# Nanobody recognition of a probable CcdB protein

The target is a probable CcdB protein from Betaproteobacteria.

Target sequence: MCTLSIPRPGEVVKAWMPETEEVCSPGRKFRPVFVVATDDRNGRTEVLCVYGTSQHIDRIGRGEFVVSCSDLPLEKPTKFSFRKMFWLPLDKTYFTDYEQQVSFGNLPVKYRRMLAFAAKEAGLG

Starting nanobody, numbered sequentially like the target: QVQLQESGGGLVQAGGSLRLSCAASGTDLSLSYTGWYRQAPGKERELVASIFVLNITKYADSVKGRFTISRDNAKNTVYLQMNSLKPEDTAVYYCAVERLEDILFGDNPRYWGQGTQVTVSS

Backbone model:
């Protein structure tokens, strides 16, 4: 009966994000992802998600940016990579843990330029 | 400041083709949601086609298979190729842009061009 809340562009939420571009099944960890867009695809709502990791945050590569845990209620500073983005179905399998959605809120505006630069580096478009 | 310049409109016979251009300054169209809209006399402005990051495209049902939206990032220009034109396609066509950085932060103004007239005669 309950429908899932649709994440907004710019929001950081948790998802079972796959490690690879072949989205055959949910990933192994319920982890922070950065939402770029939503769209109706394949007869369902899908969410374009940017992969997040707390590993190697001191090494910022092409298309990456780091969000401080002082700016969002993340447990750790998290690095997001625009080079690792996937469309995920908006369903309980991908976006809930024990049927609960998790949102950390929207990125603060201070990230605007960093985010635009990272997106350009990754070749979006 | 975001500025958009449409071109390519005109008078064409039914069954003909036109290519509209929307050249932008003040924003990177590869990092934008760009839409072509049209407004016929006495009707509301409607979305015709749009293009976003990763070449995500959408089309109004009335133009699917006849119109194609595309983007040339080097020229910072979005195009609307209009084929098999019908008299009911007659309208002023506008391009409009919403920047990714505005979309992602929840305050996404839409910037409009001045429009270009397309007239399709029988």
């Amino acid at each position: 009966m309950c429908t899932l809340s649709i994440p907004r562009p710019g929001e950081v939420v948790k998802a079972w994000m796959p490690e690879t571009e072949e989205v055959c099944s949910p990933g192994r960890k319920f982890r922070p992802v950065f939402v770029v867009a939503t769209d109706d695809r394949n007869g369902r709502t899908e969410v374009l998600c940017v992969y997040g990791t707390s590993q190697h945050i001191d090494r910022i590569g092409r298309g990456e940016f780091v969000v401080s845990c002082s700016d969002l209620p993340l447990e750790k500073p998290t690095k997001f990579s625009f080079r690792k983005m996937f469309w995920l179905p908006l369903d309980k399998t991908y976006f809930t843990d024990y049927e609960q959605q998790v949102s950390f809120g929207n990125l603060p505006v201070k990230y605007r330029r960093m985010l635009a630069f990272a997106a350009k580096e990754a070749g979006l478009g | 400041q975001v500025q958009l310049q449409e071109s390519g409109g005109g008078l064409v016979q039914a069954g003909g083709s036109l290519r509209l251009s929307c050249a932008a300054s003040g924003t990177d169209l590869s990092l934008s949601y760009t839409g072509w809209y049209r407004q016929a006399p006495g009707k509301e402005r409607e979305l015709v086609a749009s293009i976003f990051v990763l070449n995500i495209t959408k089309y109004a049902d009335s133009v699917k298979g006849r119109f194609t939206i595309s983007r040339d990032n080097a020229k910072n220009t979005v195009y609307l190729q209009m084929n098999s034109l019908k008299p009911e396609d007659t309208a002023v066509y506008y391009c409009a842009v919403e920047r990714l950085e505005d979309i992602l932060f929840g305050d996404n103004p839409r910037y409009w061009g001045q429009g270009t007239q397309v007239t399709v005669s029988s």

All structures and binding effects described here are computed, and only experiments could confirm them.

Step 1. R99K+E101V gives a far better predicted binder and becomes the working design. In the binder's CDR3, R99 lies near the target's like-charged R112, whereas K99 makes no persistent contact. E101 touches R112 and hydrogen-bonds to it through the backbone, while V101 rests against the target's helical A116. Binder R71 also gains a hydrogen bond to the backbone of target G125. Reduced repulsion and new nonpolar contact may both contribute.

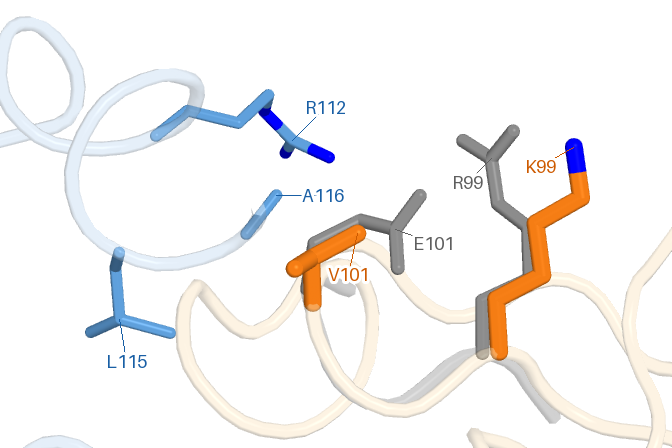
R99K+E101V near target R112, L115 and A116, with old side chains gray, new ones orange and target residues blue. Only one of the repeated predictions is pictured each time, with dashes for its possible hydrogen bonds; the text follows the consensus of the predictions, so the two can differ.

Step 2. With V53I, the nanobody is a better predicted binder, and the substitution is kept. Both valine and isoleucine at this CDR2 position lie against the target's L124. The partner is unchanged, so the extra methylene may simply make a snugger fit.

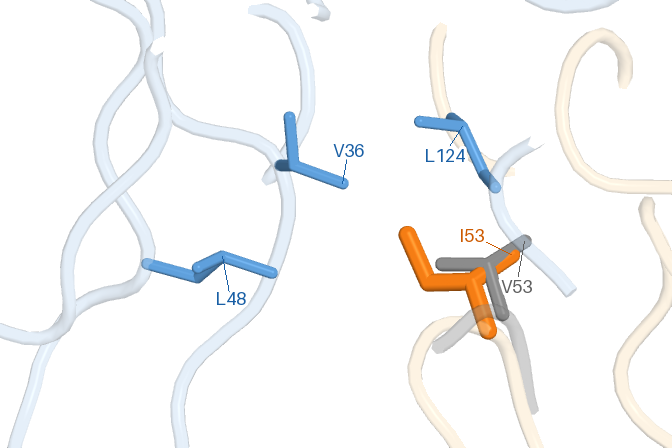
V53I beside target V36, L48 and L124.

Step 3. I53M+L54S makes a far poorer predicted binder. M53 keeps target L124 and reaches V36 and M85. L54, however, sits among the target's L48, M85 and L124 and shares a backbone hydrogen bond with L124, whereas S54 only grazes G123 and L124. Stripping a leucine from this hydrophobic patch is a plausible cost, though methionine's part cannot be separated.

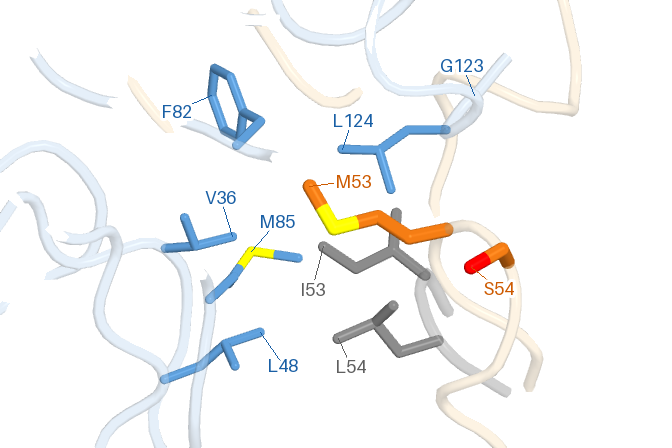
I53M+L54S with target V36, L48, M85 and L124.

Step 4. L100W, in CDR3, also yields a far poorer predicted binder. Leucine only brushes target V36, A119 and L124, while tryptophan presses against these and F82 and hydrogen-bonds to the V36 backbone. Meanwhile binder L31 loses target A119, and binder L54 loses M85 and its bond to L124. The large ring appears to make its contacts at its neighbors' expense.

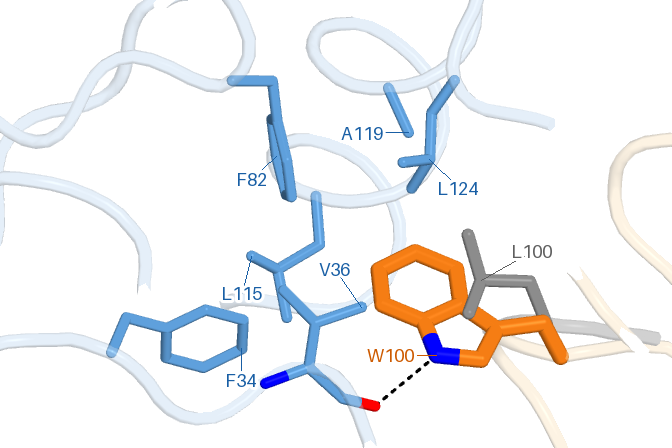
L100W among target V36, F82, A119 and L124.

Step 5. The L54F+L104F variant is a poorer predicted binder. F54 retains leucine's partners but lacks the backbone bond to target L124. In CDR3, L104 nestles among target P9, G10, F34, V36 and L115, and F104 adds F82 and a backbone hydrogen bond to N106. Binder N73, in the framework, loses a hydrogen bond to the target's G125 backbone. The rings may shift the binder enough to spoil these bonds.

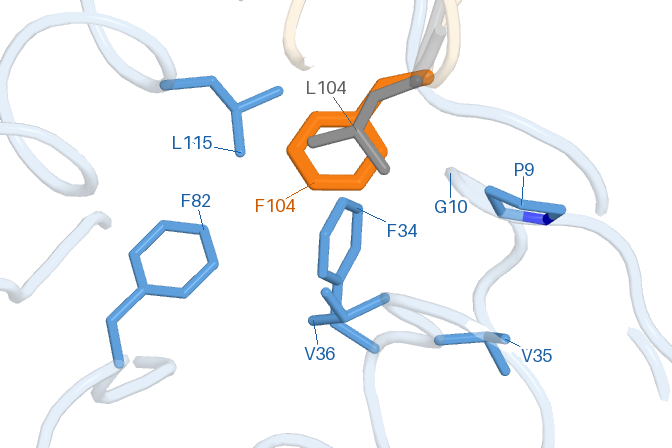
L104F among target P9, F34, V36, F82 and L115.

Step 6. L31V+I53F produces a poorer predicted binder. In CDR1, L31 spans target A119, K120 and L124, but the shorter valine misses L124. F53 also leaves L124, for V36, F82, M85 and A119, and binder L54 loses its backbone bond. This broad retreat from L124 probably outweighs the ring's new contacts.

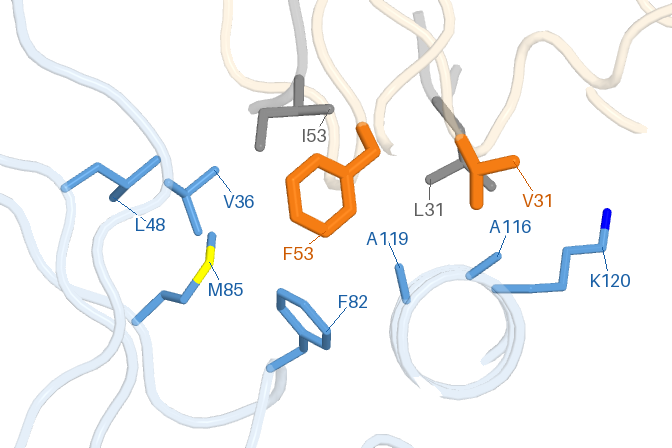
L31V+I53F with target V36, F82, M85, A119 and K120.

Step 7. I56L is about as good a predicted binder as the working design, which stays unchanged. Leucine preserves this CDR2 position's contact with target W87 and adds D39. A hydrocarbon has little to offer a carboxylate, which may be why the addition brings no clear gain.

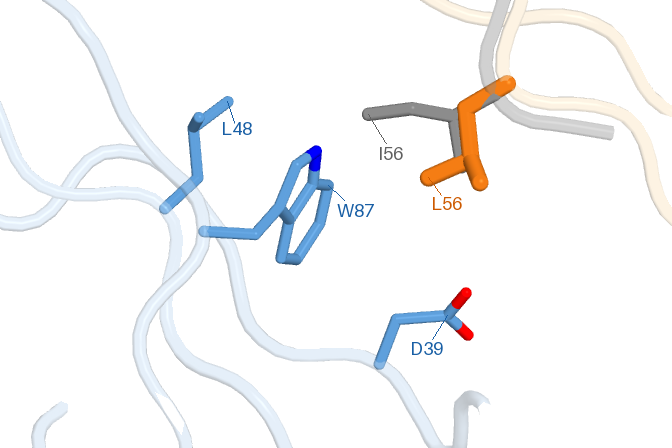
I56L beside target D39, L48 and W87.

Step 8. S30A+L104P gives a far poorer predicted binder. The variant cannot be placed reliably on the target, so its contacts are unknown. S30 in CDR1 only skims target L124 and G125, whereas L104 fills the site around F34 and V36. Proline, shorter and restrictive to the backbone, is the likelier cause, though it is not tested alone.

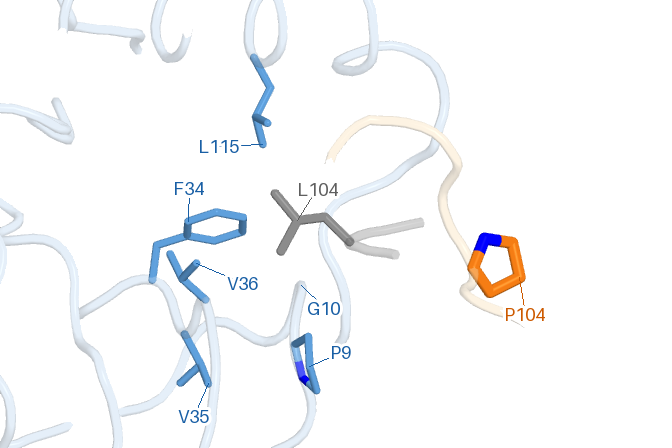
L104P laid onto the earlier design's pose, near target P9, F34, V36 and L115.

Step 9. F52S+F105E is likewise a far poorer predicted binder. Again no dependable binding arrangement emerges. F52 in CDR2 has only slight contact with target A37, but F105 in CDR3 lies against L107, P108, V109, Y111, R112 and L115. A carboxylate probably suits this largely nonpolar surface badly, despite the arginine, and losing F52 may add to the cost.

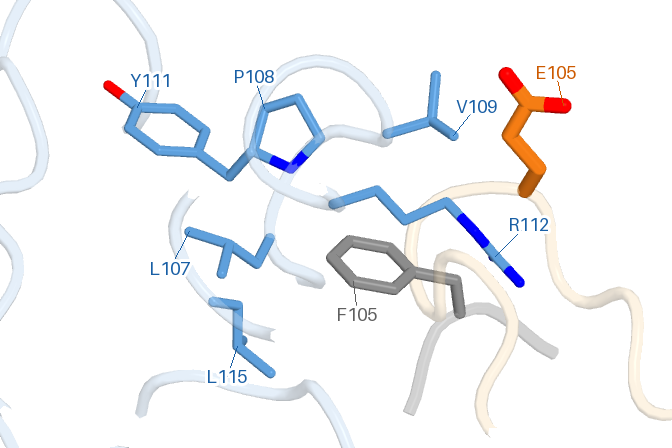
F105E laid onto the earlier design's pose, near target L107, V109, Y111, R112 and L115.

Step 10. L104M alone makes a poorer predicted binder. Methionine holds target P9, G10, F34 and V36 but gives up L115, and binder N73 loses its bond to G125. Since both side chains are hydrophobic, the site seems to select for leucine's forked shape.

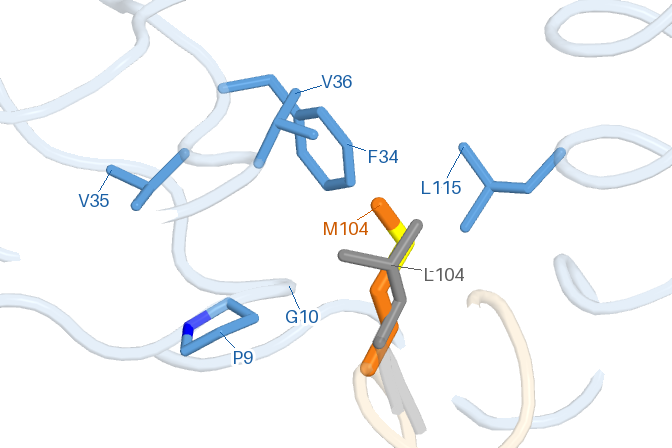
L104M among target P9, G10, F34, V36 and L115.

Step 11. With L31Y+F52Y, the nanobody is a far poorer predicted binder. Y31 keeps target K120 and L124 but loses A119. Y52 lies more firmly on A37 than phenylalanine does and hydrogen-bonds to the V36 backbone. These modest changes do not explain so large a decline.

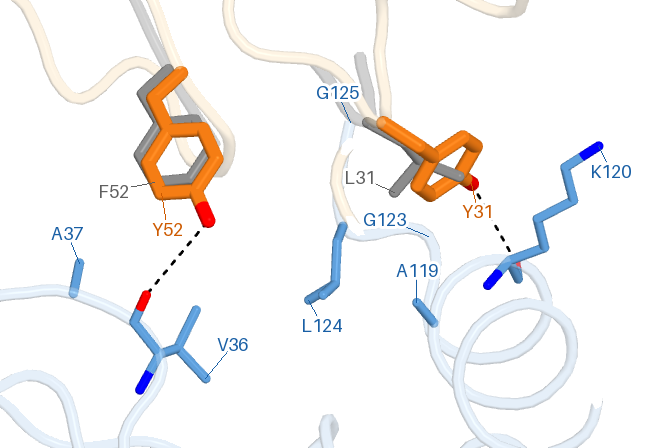
L31Y+F52Y with target V36, A37, A119, K120 and L124.

Step 12. I56S+I103R yields a poorer predicted binder. I56 rests on target W87, and I103 in CDR3 on P9. Their polar replacements make only glancing contact, serine with R41 and W87, arginine with P9. The lost cover over the two rings seems to outweigh added contacts from binder F52 and I53.

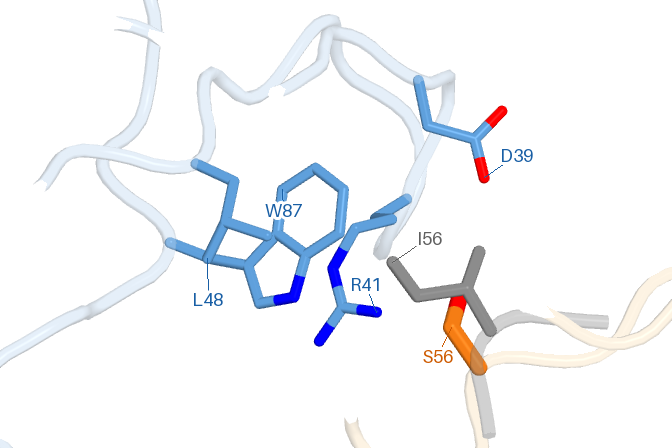
I56S near target D39, R41, L48 and W87.

Step 13. The I103V+F105L variant is a poorer predicted binder. Valine still meets target P9, but L105 loses phenylalanine's contacts with P108 and Y111. Binder L104 also slips off target L115, and L54 loses its backbone bond. The smaller side chains may seat CDR3 less fully, with effects that spread across the interface.

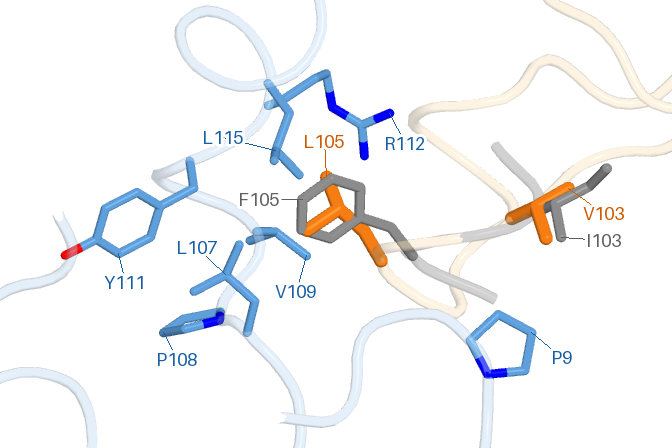
I103V+F105L with target P9, P108, Y111, R112 and L115.

Step 14. F52I+L104I produces a far poorer predicted binder. Position 52 trades its light touch on target A37 for W87, and I104 misses V36, which leucine reaches. Binder L31 loses target K120, I53 loses L124, and L54 loses its backbone bond. Branching close to the backbone may fit either site badly and displace the other loops.

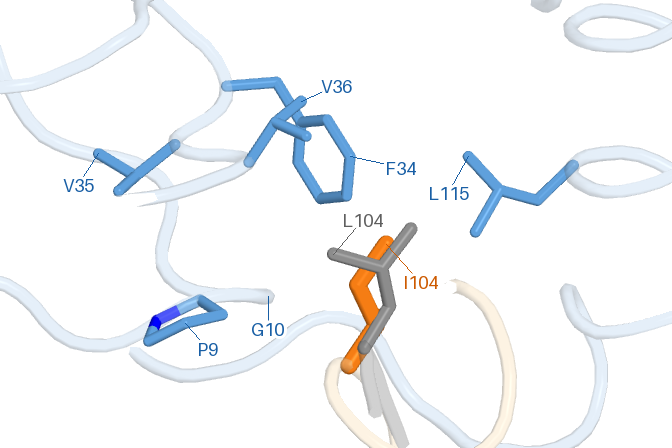
L104I among target P9, G10, F34, V36 and L115.

Step 15. D102Q gives a far poorer predicted binder. This CDR3 aspartate forms a salt bridge with target R112, which the neutral glutamine hardly reaches. Binder D107 pairs with R112 instead, apparently without making up the loss. The result suggests that the placement of the negative charge matters.

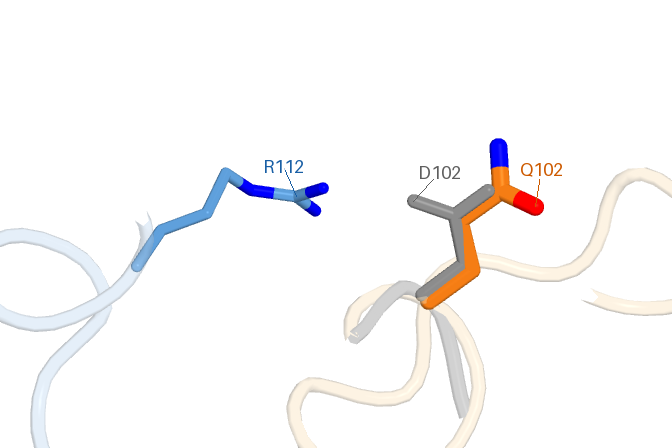
D102Q beside target R112.

Step 16. L54I+I56Y is a better predicted binder and becomes the working design. I54 keeps target L48 and the backbone bond to L124 but relinquishes side-chain packing on M85 and L124, while binder I53 picks up M85. Y56 extends the W87 contact to D39 and R41 and hydrogen-bonds to D39. A ring bearing a hydroxyl seems suited to this mixed aromatic and charged surface, although the substitutions share the credit.

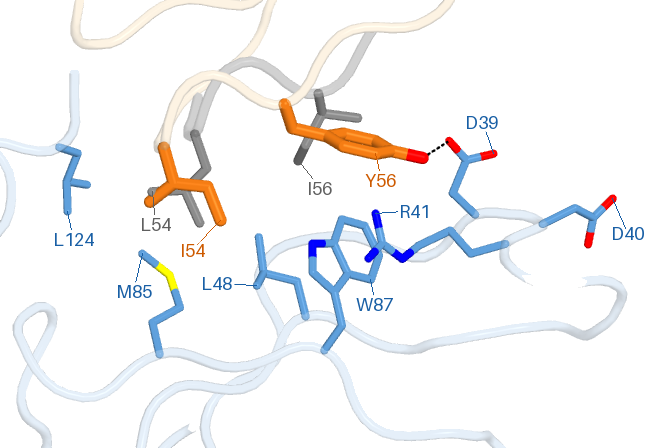
L54I+I56Y with target D39, R41, L48, M85, W87 and L124.

Step 17. D28K+N55D makes a far poorer predicted binder. Reversing the charge in CDR1 breaks the salt bridge from D28 to target K120 and brings like charges together. In CDR2, N55 brushes target L124 and G125, whereas D55 has no lasting partner, and neighboring I54 loses its backbone bond. Either change could be costly.

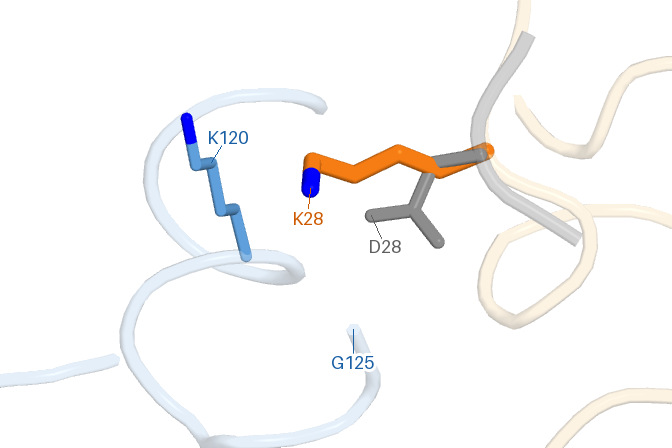
D28K near target K120 and G125.

Step 18. With I54L+Y56S, the nanobody is a far poorer predicted binder. L54 regains packing on target M85 and L124, but serine loses tyrosine's hydrogen bond and only grazes D39, R41 and W87. The salt bridge from binder D28 to target K120 also disappears. Since leucine serves well in earlier designs, the loss of tyrosine is the likelier main cause.

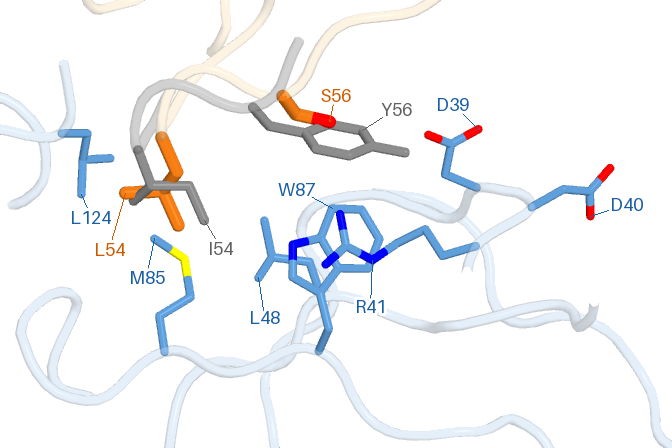
I54L+Y56S with target D39, R41, M85, W87 and L124.

The best design overall comes from step 16 and carries V53I+L54I+I56Y+R99K+E101V. It is a far better predicted binder than the starting nanobody, with a confidently modelled interface.

Final sequence: QVQLQESGGGLVQAGGSLRLSCAASGTDLSLSYTGWYRQAPGKERELVASIFIINYTKYADSVKGRFTISRDNAKNTVYLQMNSLKPEDTAVYYCAVEKLVDILFGDNPRYWGQGTQVTVSS

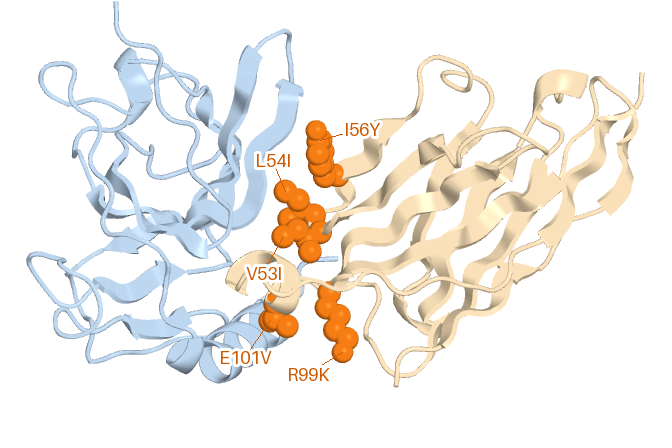
The final complex, with the target pale blue, the binder pale orange and side chains that differ from the start as orange spheres.

The predictions favor closely fitted hydrophobic side chains with a few well-placed charges. In CDR3, they favor L104 against target F34, V36 and L115, F105 on the surface running from L107 to L115, I103 on P9 and V101 on A116. Binder L31, I53 and I54 gather around target A119, L124, M85 and L48, with the backbone of position 54 bonded to L124. Y56 covers target W87 and hydrogen-bonds to D39, and binder F52 is best retained despite its modest contacts. The favored charge pairs join binder D102 to target R112, D28 to K120 and K58 to D39, with the clearest evidence for D102.

The predictions disfavor removing the acids that face R112 and K120, placing polar residues on the hydrophobic patches, and altering the shape of L104. They also argue against large rings at binder positions 31, 53, 54 and 100, although only the last is tested alone. Extra contacts appear to be worth little on this target when they unseat those already in place.